# Reading a minibinder interface on an AraC effector-binding domain

The surface this binder covers is a stretch of aromatic and aliphatic side chains on strands, bordered by helices and loops rich in charged residues. It belongs to an AraC effector-binding domain-containing protein from Bacillaceae.

Target sequence: MSNGKLTISKPQIVELDEIKLAGRSCSTTMEQKDVKIPNMVEAFHVGDIQNISNRINAPSSYGMYIDPPNWDPDKDEFTWVAAVEVSSLEELPLGLEGKVIPAGRYASLRYNPVEHKELEPYSYLYRWIKESGYEQVGDFGFEYYEPFAGVNTEYTLYFPIK

Starting binder, a helical design of 84 residues: MSESEKEELSSLLKEFRRLVRILVENGFSSDFDPILRQLISLRREIADLLSSSSDDDDEEYSWYLFFAFSFLARRKYKYEKKND

Modelled complex:
């Protein structure tokens, strides 16, 4: 038992190869809520995922955000993607989309919401990147699940950097 | 889950949604840290109730809680980035 000491994984700089994803997305505003995204994610994991015959690295999965340029979180839509890794984007099941996480440099943070209850992982990683002399870039980021396990899912957050 | 536990869950979820609405409607500044701490505490209480159940309805709440908290954190981070 870890007696009273909560530890956070230290952020890391990693080089990733390209990651091909098959998934389902939805676009919504922050104001118009959370029903659209949880419903889409549930439908993907309960149904769509079973039809992805070229999935690799199961049971891992991904949640990816994509923001418009100069995104205003009070007014603009953003896109959330629920996805799994695939070996090829050539022949996706009907209704699913291909997405690509580009090869490149990323900052990563492993986050456990049970053990790191006072941490806001997005703000923490963003500040760490700046303090380390890097710059967070791009209009996307992603969460990596091993696997998704509900409200207490431990995950790794990735931001692209330069 | 018992009827008493279901009533407790419903009450906790209502309070969670109320606090989320306050943050969303009033924006995200450092002055909202006490509300965020309350949300973290409520999330834990709800998660504890859900962990004692195998009901399919409880899985729906688990997805909602995961994304509601995650999106609040994303919104706060975007405010910090925008203001840099």
């Amino acid at each position: 038992m870890s007696n009273g000491k909560l530890t956070i994984s230290k952020p890391q700089i990693v080089e990733l190869d390209e990651i091909k994803l098959a998934g389902r997305s939805c676009s919504t505003t922050m104001e118009q809520k959370d029903v659209k995204i949880p419903n889409m994610v549930e439908a993907f994991h309960v149904g769509d995922i079973q039809n992805i015959s070229n999935r690799i690295n199961a049971p891992s999965s991904y949640g990816m955000y994509i923001d418009p340029p100069n995104w205003d979180p009070d007014k603009d839509e953003f896109t959330w993607v629920a996805a799994v890794e695939v070996s090829s984007l050539e022949e996706l099941p009907l209704g699913l989309e291909g997405k690509v996480i580009p090869a490149g440099r990323y900052a990563s943070l492993r986050y456990n919401p049970v053990e790191h209850k006072e941490l806001e992982p997005y703000s923490y990683l963003y500040r760490w990147i700046k303090e380390s002399g890097y710059e967070q870039v791009g209009d996307f980021g992603f969460e990596y699940y091993e696997p998704f396990a509900g409200v207490n899912t431990e995950y790794t957050l990735y931001f692209p950097i330069k | 889950m018992s009827e008493s536990e279901k009533e407790e869950l419903s009450s906790l979820l209502k309070e969670f949604r109320r606090l989320v609405r306050i943050l969303v409607e009033n924006g995200f500044s450092s002055d909202f840290d006490p509300i965020l701490r309350q949300l973290i505490s409520l999330r834990r209480e709800i998660a504890d109730l859900l962990s004692s159940s195998s009901d399919d309805d409880d899985e729906e709440y688990s997805w909602y809680l995961f994304f509601a908290f995650s999106f609040l954190a994303r919104r706060k981070y975007k405010y910090e980035k925008k203001n840099d």

All structures and binding outcomes here are computed by a model, and none is measured. Each step alters the parent sequence, meaning the best design up to that point.

## Around the target's Val151 loop

Problem 1. Tyrosine goes in place of binder Phe66, which nestles against target Tyr145, Phe148, Gly150, Val151, Thr153 and Tyr155. Keep, cut, or indifferent?

Solution. Cut; predicted binding worsens. The model finds no reliable placement for the variant. The added hydroxyl may be hard to fit into this enclosed patch.

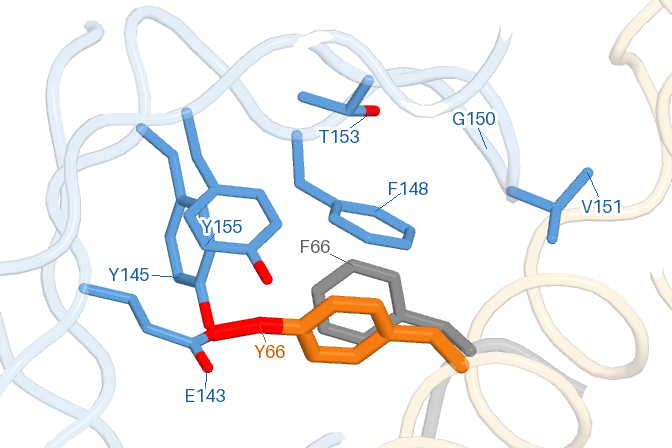
Tyrosine (orange) in place of Phe66 (gray), with target residues (blue) including Tyr145, Phe148 and Tyr155. Here and below, any dashes link polar atoms that lie close in one sampled model; the text counts only contacts that most of the models share.

Problem 2. Binder Arg43 lies against target Pro113 and Val151 and hydrogen-bonds to the latter's backbone. True or false: glutamine in its place would boost affinity.

Solution. False; predicted affinity falls, and the binding mode becomes uncertain. Glutamine is shorter and uncharged, so it may fail to reach the loop.

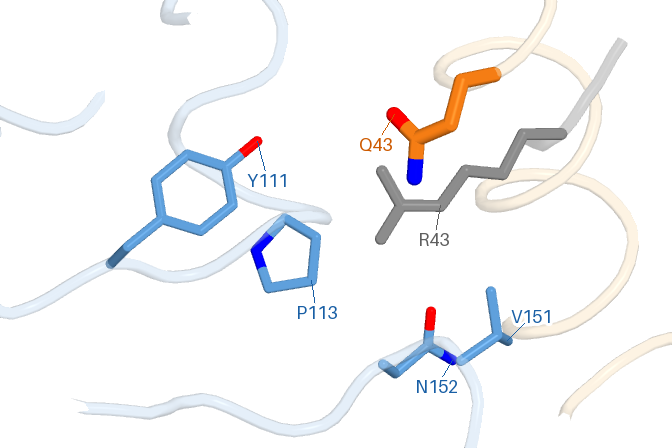
Glutamine in place of Arg43, with target Pro113 and Val151.

Problem 3. Threonine goes in place of binder Trp63, which contacts target Val41, His45 and Phe148. Which binds more tightly, variant or parent?

Solution. The variant, by a large predicted margin, and it becomes the parent sequence. Thr63 touches target Pro38, Glu42 and Phe148 and hydrogen-bonds to Glu42, while binder Ser62 gains a backbone-to-backbone hydrogen bond with target Val151. Removing the bulky ring probably lets the helix settle against the loop.

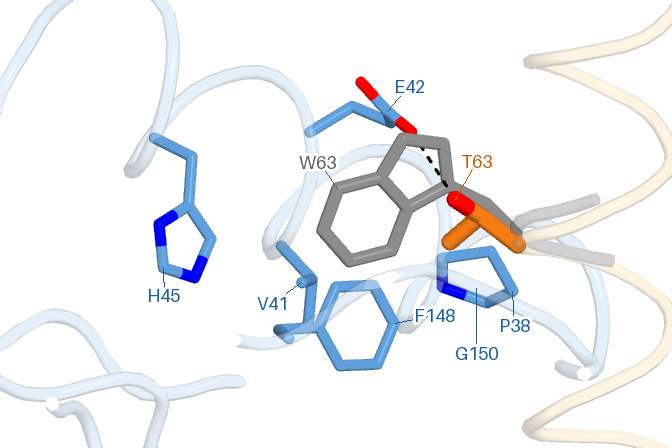
Threonine in place of Trp63, with target Pro38, Glu42 and Phe148.

Problem 4. Tryptophan goes in place of binder Leu65, which rests on target Val151, and aspartate in place of binder Glu80, which bonds with target Ser123 and Arg127 near the like-charged Glu120. What is the call?

Solution. Cut; modelled binding worsens sharply, with no dependable docked structure. Tryptophan may fit poorly against the loop, or aspartate may fall short of its partners; the pair does not separate these explanations.

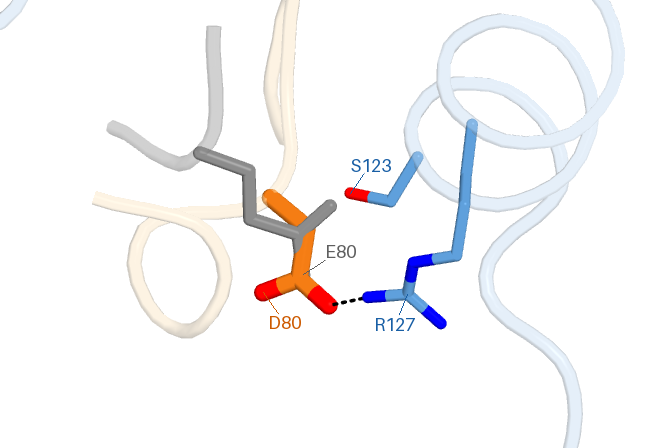
Aspartate in place of Glu80, with target Ser123 and Arg127.

Problem 5. Binder Ser62 hydrogen-bonds to the backbone of target Val151. True or false: tyrosine in its place would raise affinity.

Solution. False; predicted affinity drops steeply, and the model cannot settle on a complex. A large ring probably blocks the close approach that backbone hydrogen bonding needs.

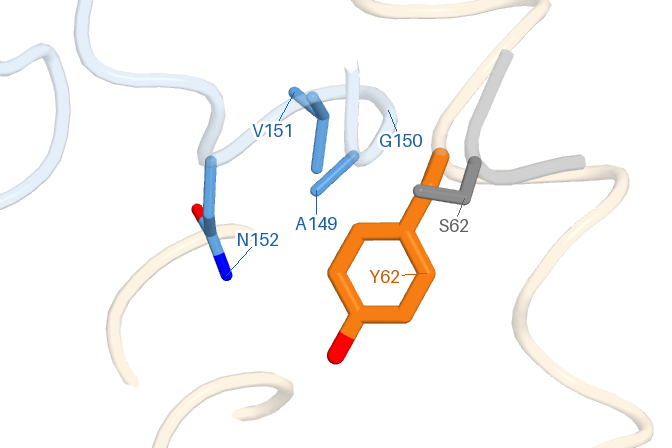
Tyrosine in place of Ser62, with target Gly150, Val151 and Asn152.

## The binder's third helix across the target's central face

Problem 6. Methionine goes in place of binder Phe71, which contacts target Met30, Ile37 and Phe78, and glutamate in place of binder Lys81, which leans on target Tyr126. Does variant or parent bind more tightly?

Solution. The variant is predicted to, and both substitutions carry forward. Met71 keeps the old contacts and adds target Trp80, while Glu81 stays on Tyr126. A flexible chain may fill this hydrophobic hollow better than a rigid ring, though the charge reversal could also contribute.

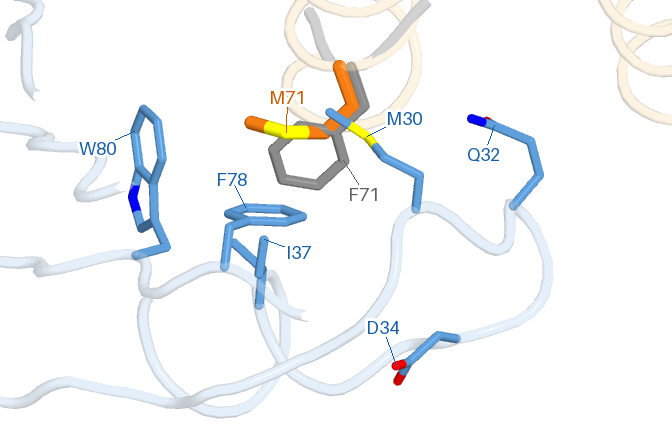
Methionine in place of Phe71, with target Met30, Ile37, Phe78 and Trp80.

Problem 7. Lysine goes in place of binder Glu60, which has no lasting target contact, and glutamine in place of binder Leu65, on target Val151. Keep, cut, or indifferent?

Solution. Cut; computed binding is much worse. Lys60 only grazes target Glu42 and Gln65 still meets Val151, but the binder shifts, and its second helix loses contacts with target Lys117 and Glu120. Leucine's size and hydrophobicity may suit position 65, although neither replacement is tested alone.

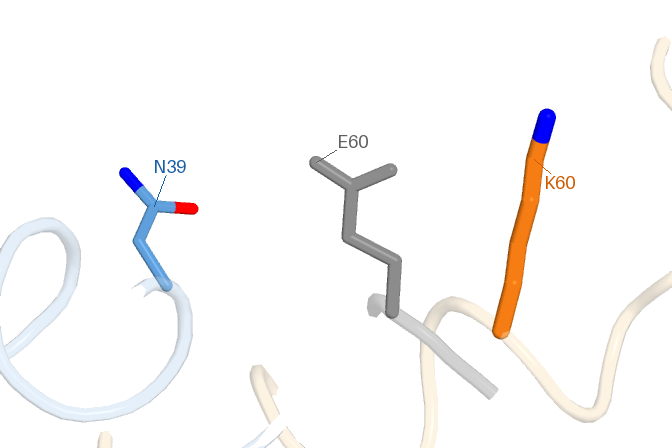
Lysine in place of Glu60, with target Asn39.

Problem 8. Serine goes in place of binder Ala68, which makes no consistent contact, and threonine in place of binder Ser70, which hydrogen-bonds to target Glu143. True or false: affinity rises.

Solution. True; predicted affinity goes up, and both join the parent sequence. Ser68 hydrogen-bonds to target Asp34, while Thr70 trades the Glu143 bond for packing against target Tyr122. The new hydroxyl, the new methyl group or both may be responsible.

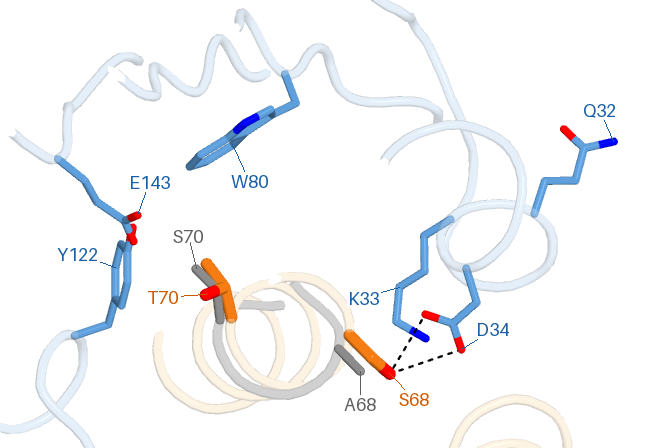
Serine in place of Ala68 and threonine in place of Ser70, with target Asp34, Tyr122 and Glu143.

Problem 9. Histidine goes in place of binder Phe66, in its aromatic patch, and isoleucine in place of binder Tyr77, which contacts target Tyr122, Tyr126 and Phe159 and hydrogen-bonds to Gln136. Which sequence binds more tightly?

Solution. Neither; they look about equivalent in the prediction, so the parent stays. His66 packs less widely but hydrogen-bonds to target Glu143, and Ile77 touches target Tyr122, Ser123 and Tyr126. Histidine's compact ring and new bond may explain why it is tolerated here when tyrosine is not.

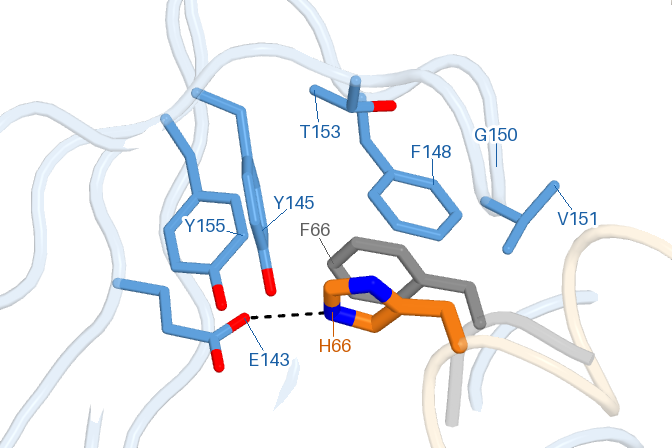
Histidine in place of Phe66, with target Glu143, Phe148 and Tyr155.

Problem 10. Lysine goes in place of binder Tyr64, which rests on target Asp34, and tyrosine in place of binder Arg74, which contacts target Tyr65, Trp71 and Tyr122 and forms a salt bridge with Asp67. What is the call?

Solution. Cut; predicted binding worsens. Lys64 moves to target Pro38. Tyr74 keeps the aromatic contacts and adds target Phe78, but offers Asp67 only a neutral hydrogen bond. Losing that charge pair or the Asp34 contact may outweigh the added packing.

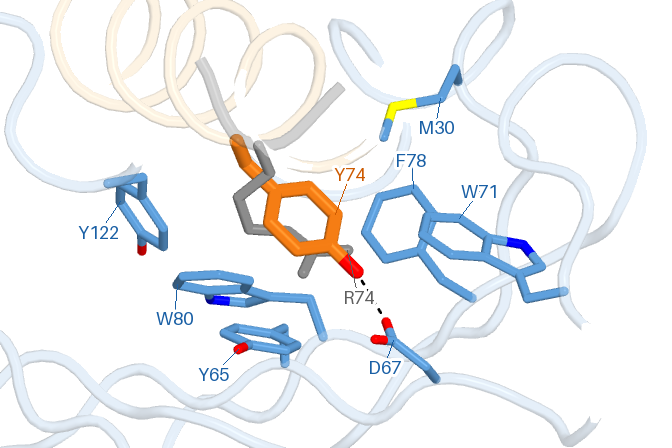
Tyrosine in place of Arg74, with target Tyr65, Asp67, Trp71 and Tyr122.

## The binder's flanking helices and the faces of its third helix

Problem 11. Asparagine goes in place of binder Arg44, which touches target Val114 and Lys117 and hydrogen-bonds to Asn152 and the Pro113 backbone. Arginine goes in place of binder Tyr64, on target Asp34. True or false: affinity increases.

Solution. False; modelled affinity decreases, so the parent stays. Asn44 engages only target Lys117, and Arg64, like lysine before it, leaves Asp34 for Pro38. Lost reach at 44 or the lost ring at 64 could explain the decline.

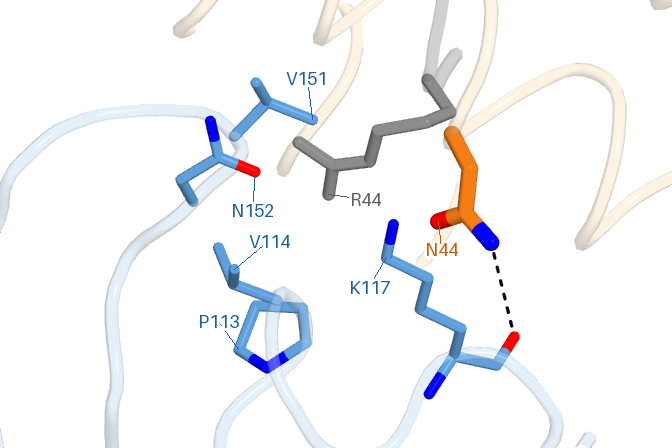
Asparagine in place of Arg44, with target Pro113, Lys117 and Asn152.

Problem 12. Lysine goes in place of binder Ser68, hydrogen-bonded to target Asp34, and valine in place of binder Met71, which contacts target Met30, Lys33, Ile37, Phe78 and Trp80. Which binds more tightly, variant or parent?

Solution. The parent, by a wide predicted margin. The binder moves, and neither new residue holds a stable contact. Valine is probably too short for the hollow, and lysine may be too long for position 68.

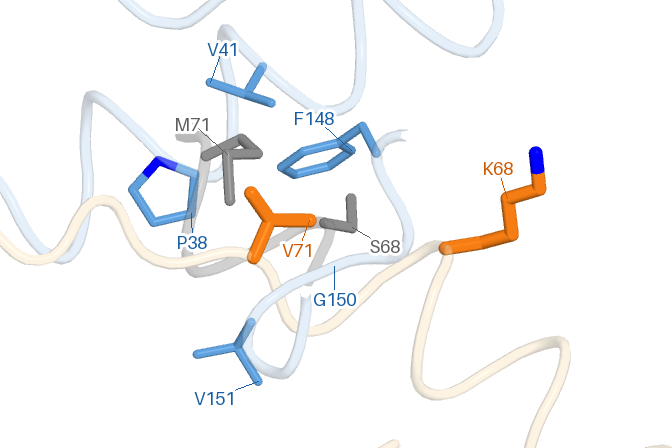
Lysine in place of Ser68 and valine in place of Met71, with the old binder overlaid on the new pose beside target Pro38, Val41 and Phe148.

Problem 13. Serine goes in place of binder Val20, which brushes target Lys33 and Asp34, and isoleucine in place of binder Ala73, which just reaches target Tyr122. Keep, cut, or indifferent?

Solution. Keep; predicted binding improves, and both carry forward. Ser20 remains marginal, while Ile73 packs against target Pro121 and Tyr122. Filling that space is the likelier cause, though it is not isolated.

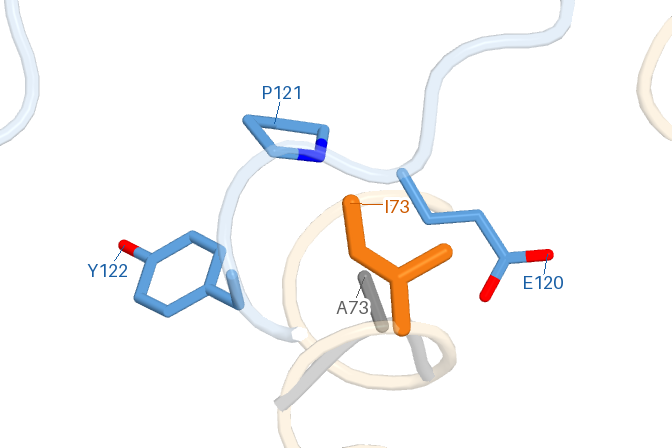
Isoleucine in place of Ala73, with target Pro121 and Tyr122.

Problem 14. Binder Ser51, in the second helix, has no persistent target contact. True or false: glycine in its place would strengthen binding.

Solution. False; predicted affinity plunges, leaving no trustworthy pose. Contacts do not explain this, but glycine may destabilize the helix.

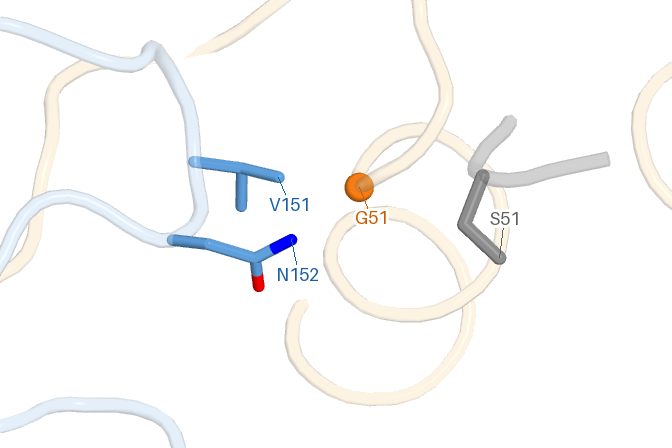
Glycine in place of Ser51, overlaid on the parent's pose beside target Val151 and Asn152.

Problem 15. Glutamine goes in place of binder Arg75, which touches target Met30 and Pro73 and forms a salt bridge with Asp74. Lysine goes in place of binder Tyr77, on target Tyr122, Tyr126, Phe159 and Gln136. Which sequence binds more tightly?

Solution. Neither; predicted binding is about level, and the parent stays. Gln75 keeps the packing and hydrogen-bonds to Asp74, while Lys77 retains all of tyrosine's partners. Lysine's long hydrocarbon stem plausibly stands in for the ring.

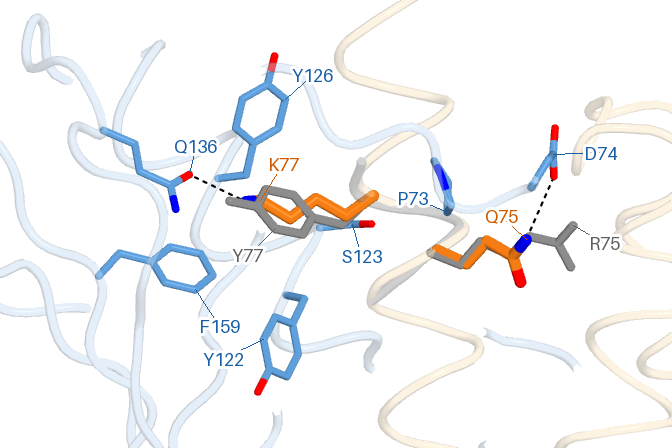
Glutamine in place of Arg75 and lysine in place of Tyr77, with target Asp74, Tyr122, Tyr126 and Gln136.

## The whole interface

The best design comes from step 13 and is predicted to bind far better than the start, with a confidently modelled interface. It carries Ser20, Thr63, Ser68, Thr70, Met71, Ile73 and Glu81.

Final sequence: MSESEKEELSSLLKEFRRLSRILVENGFSSDFDPILRQLISLRREIADLLSSSSDDDDEEYSTYLFFSFTMLIRRKYKYEEKND

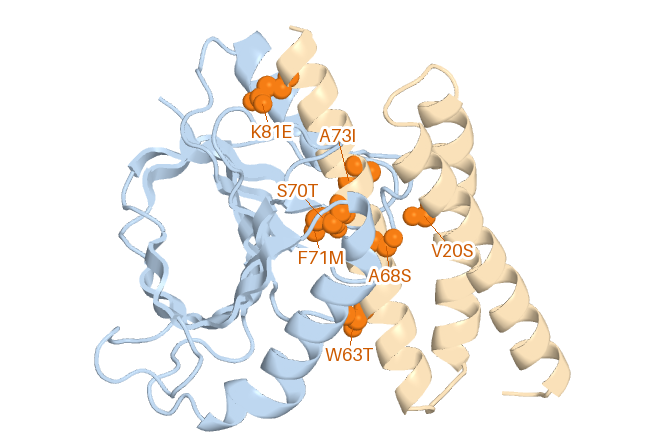
The final complex, with the target pale blue, the binder pale orange and the substituted side chains as orange spheres.

The predictions favor a binder whose third helix carries most of the interface. Near the target's Val151 loop, they favor small polar residues at binder positions 62 and 63, leucine at 65 and a compact ring at 66, supported by long arginines at 43 and 44.

Further along, they favor methionine at 71 reaching target Phe78 and Trp80, threonine at 70 and isoleucine at 73 against target Tyr122, serine at 68 and tyrosine at 64 beside target Asp34, and arginine at 74 paired with target Asp67. Most of these preferences rest on paired substitutions. Positions 75 and 77 appear more permissive.

The clearest things to avoid, each predicted to weaken binding on its own, are bulky rings at 62 or 63, tyrosine at 66, glutamine at 43 and glycine at 51.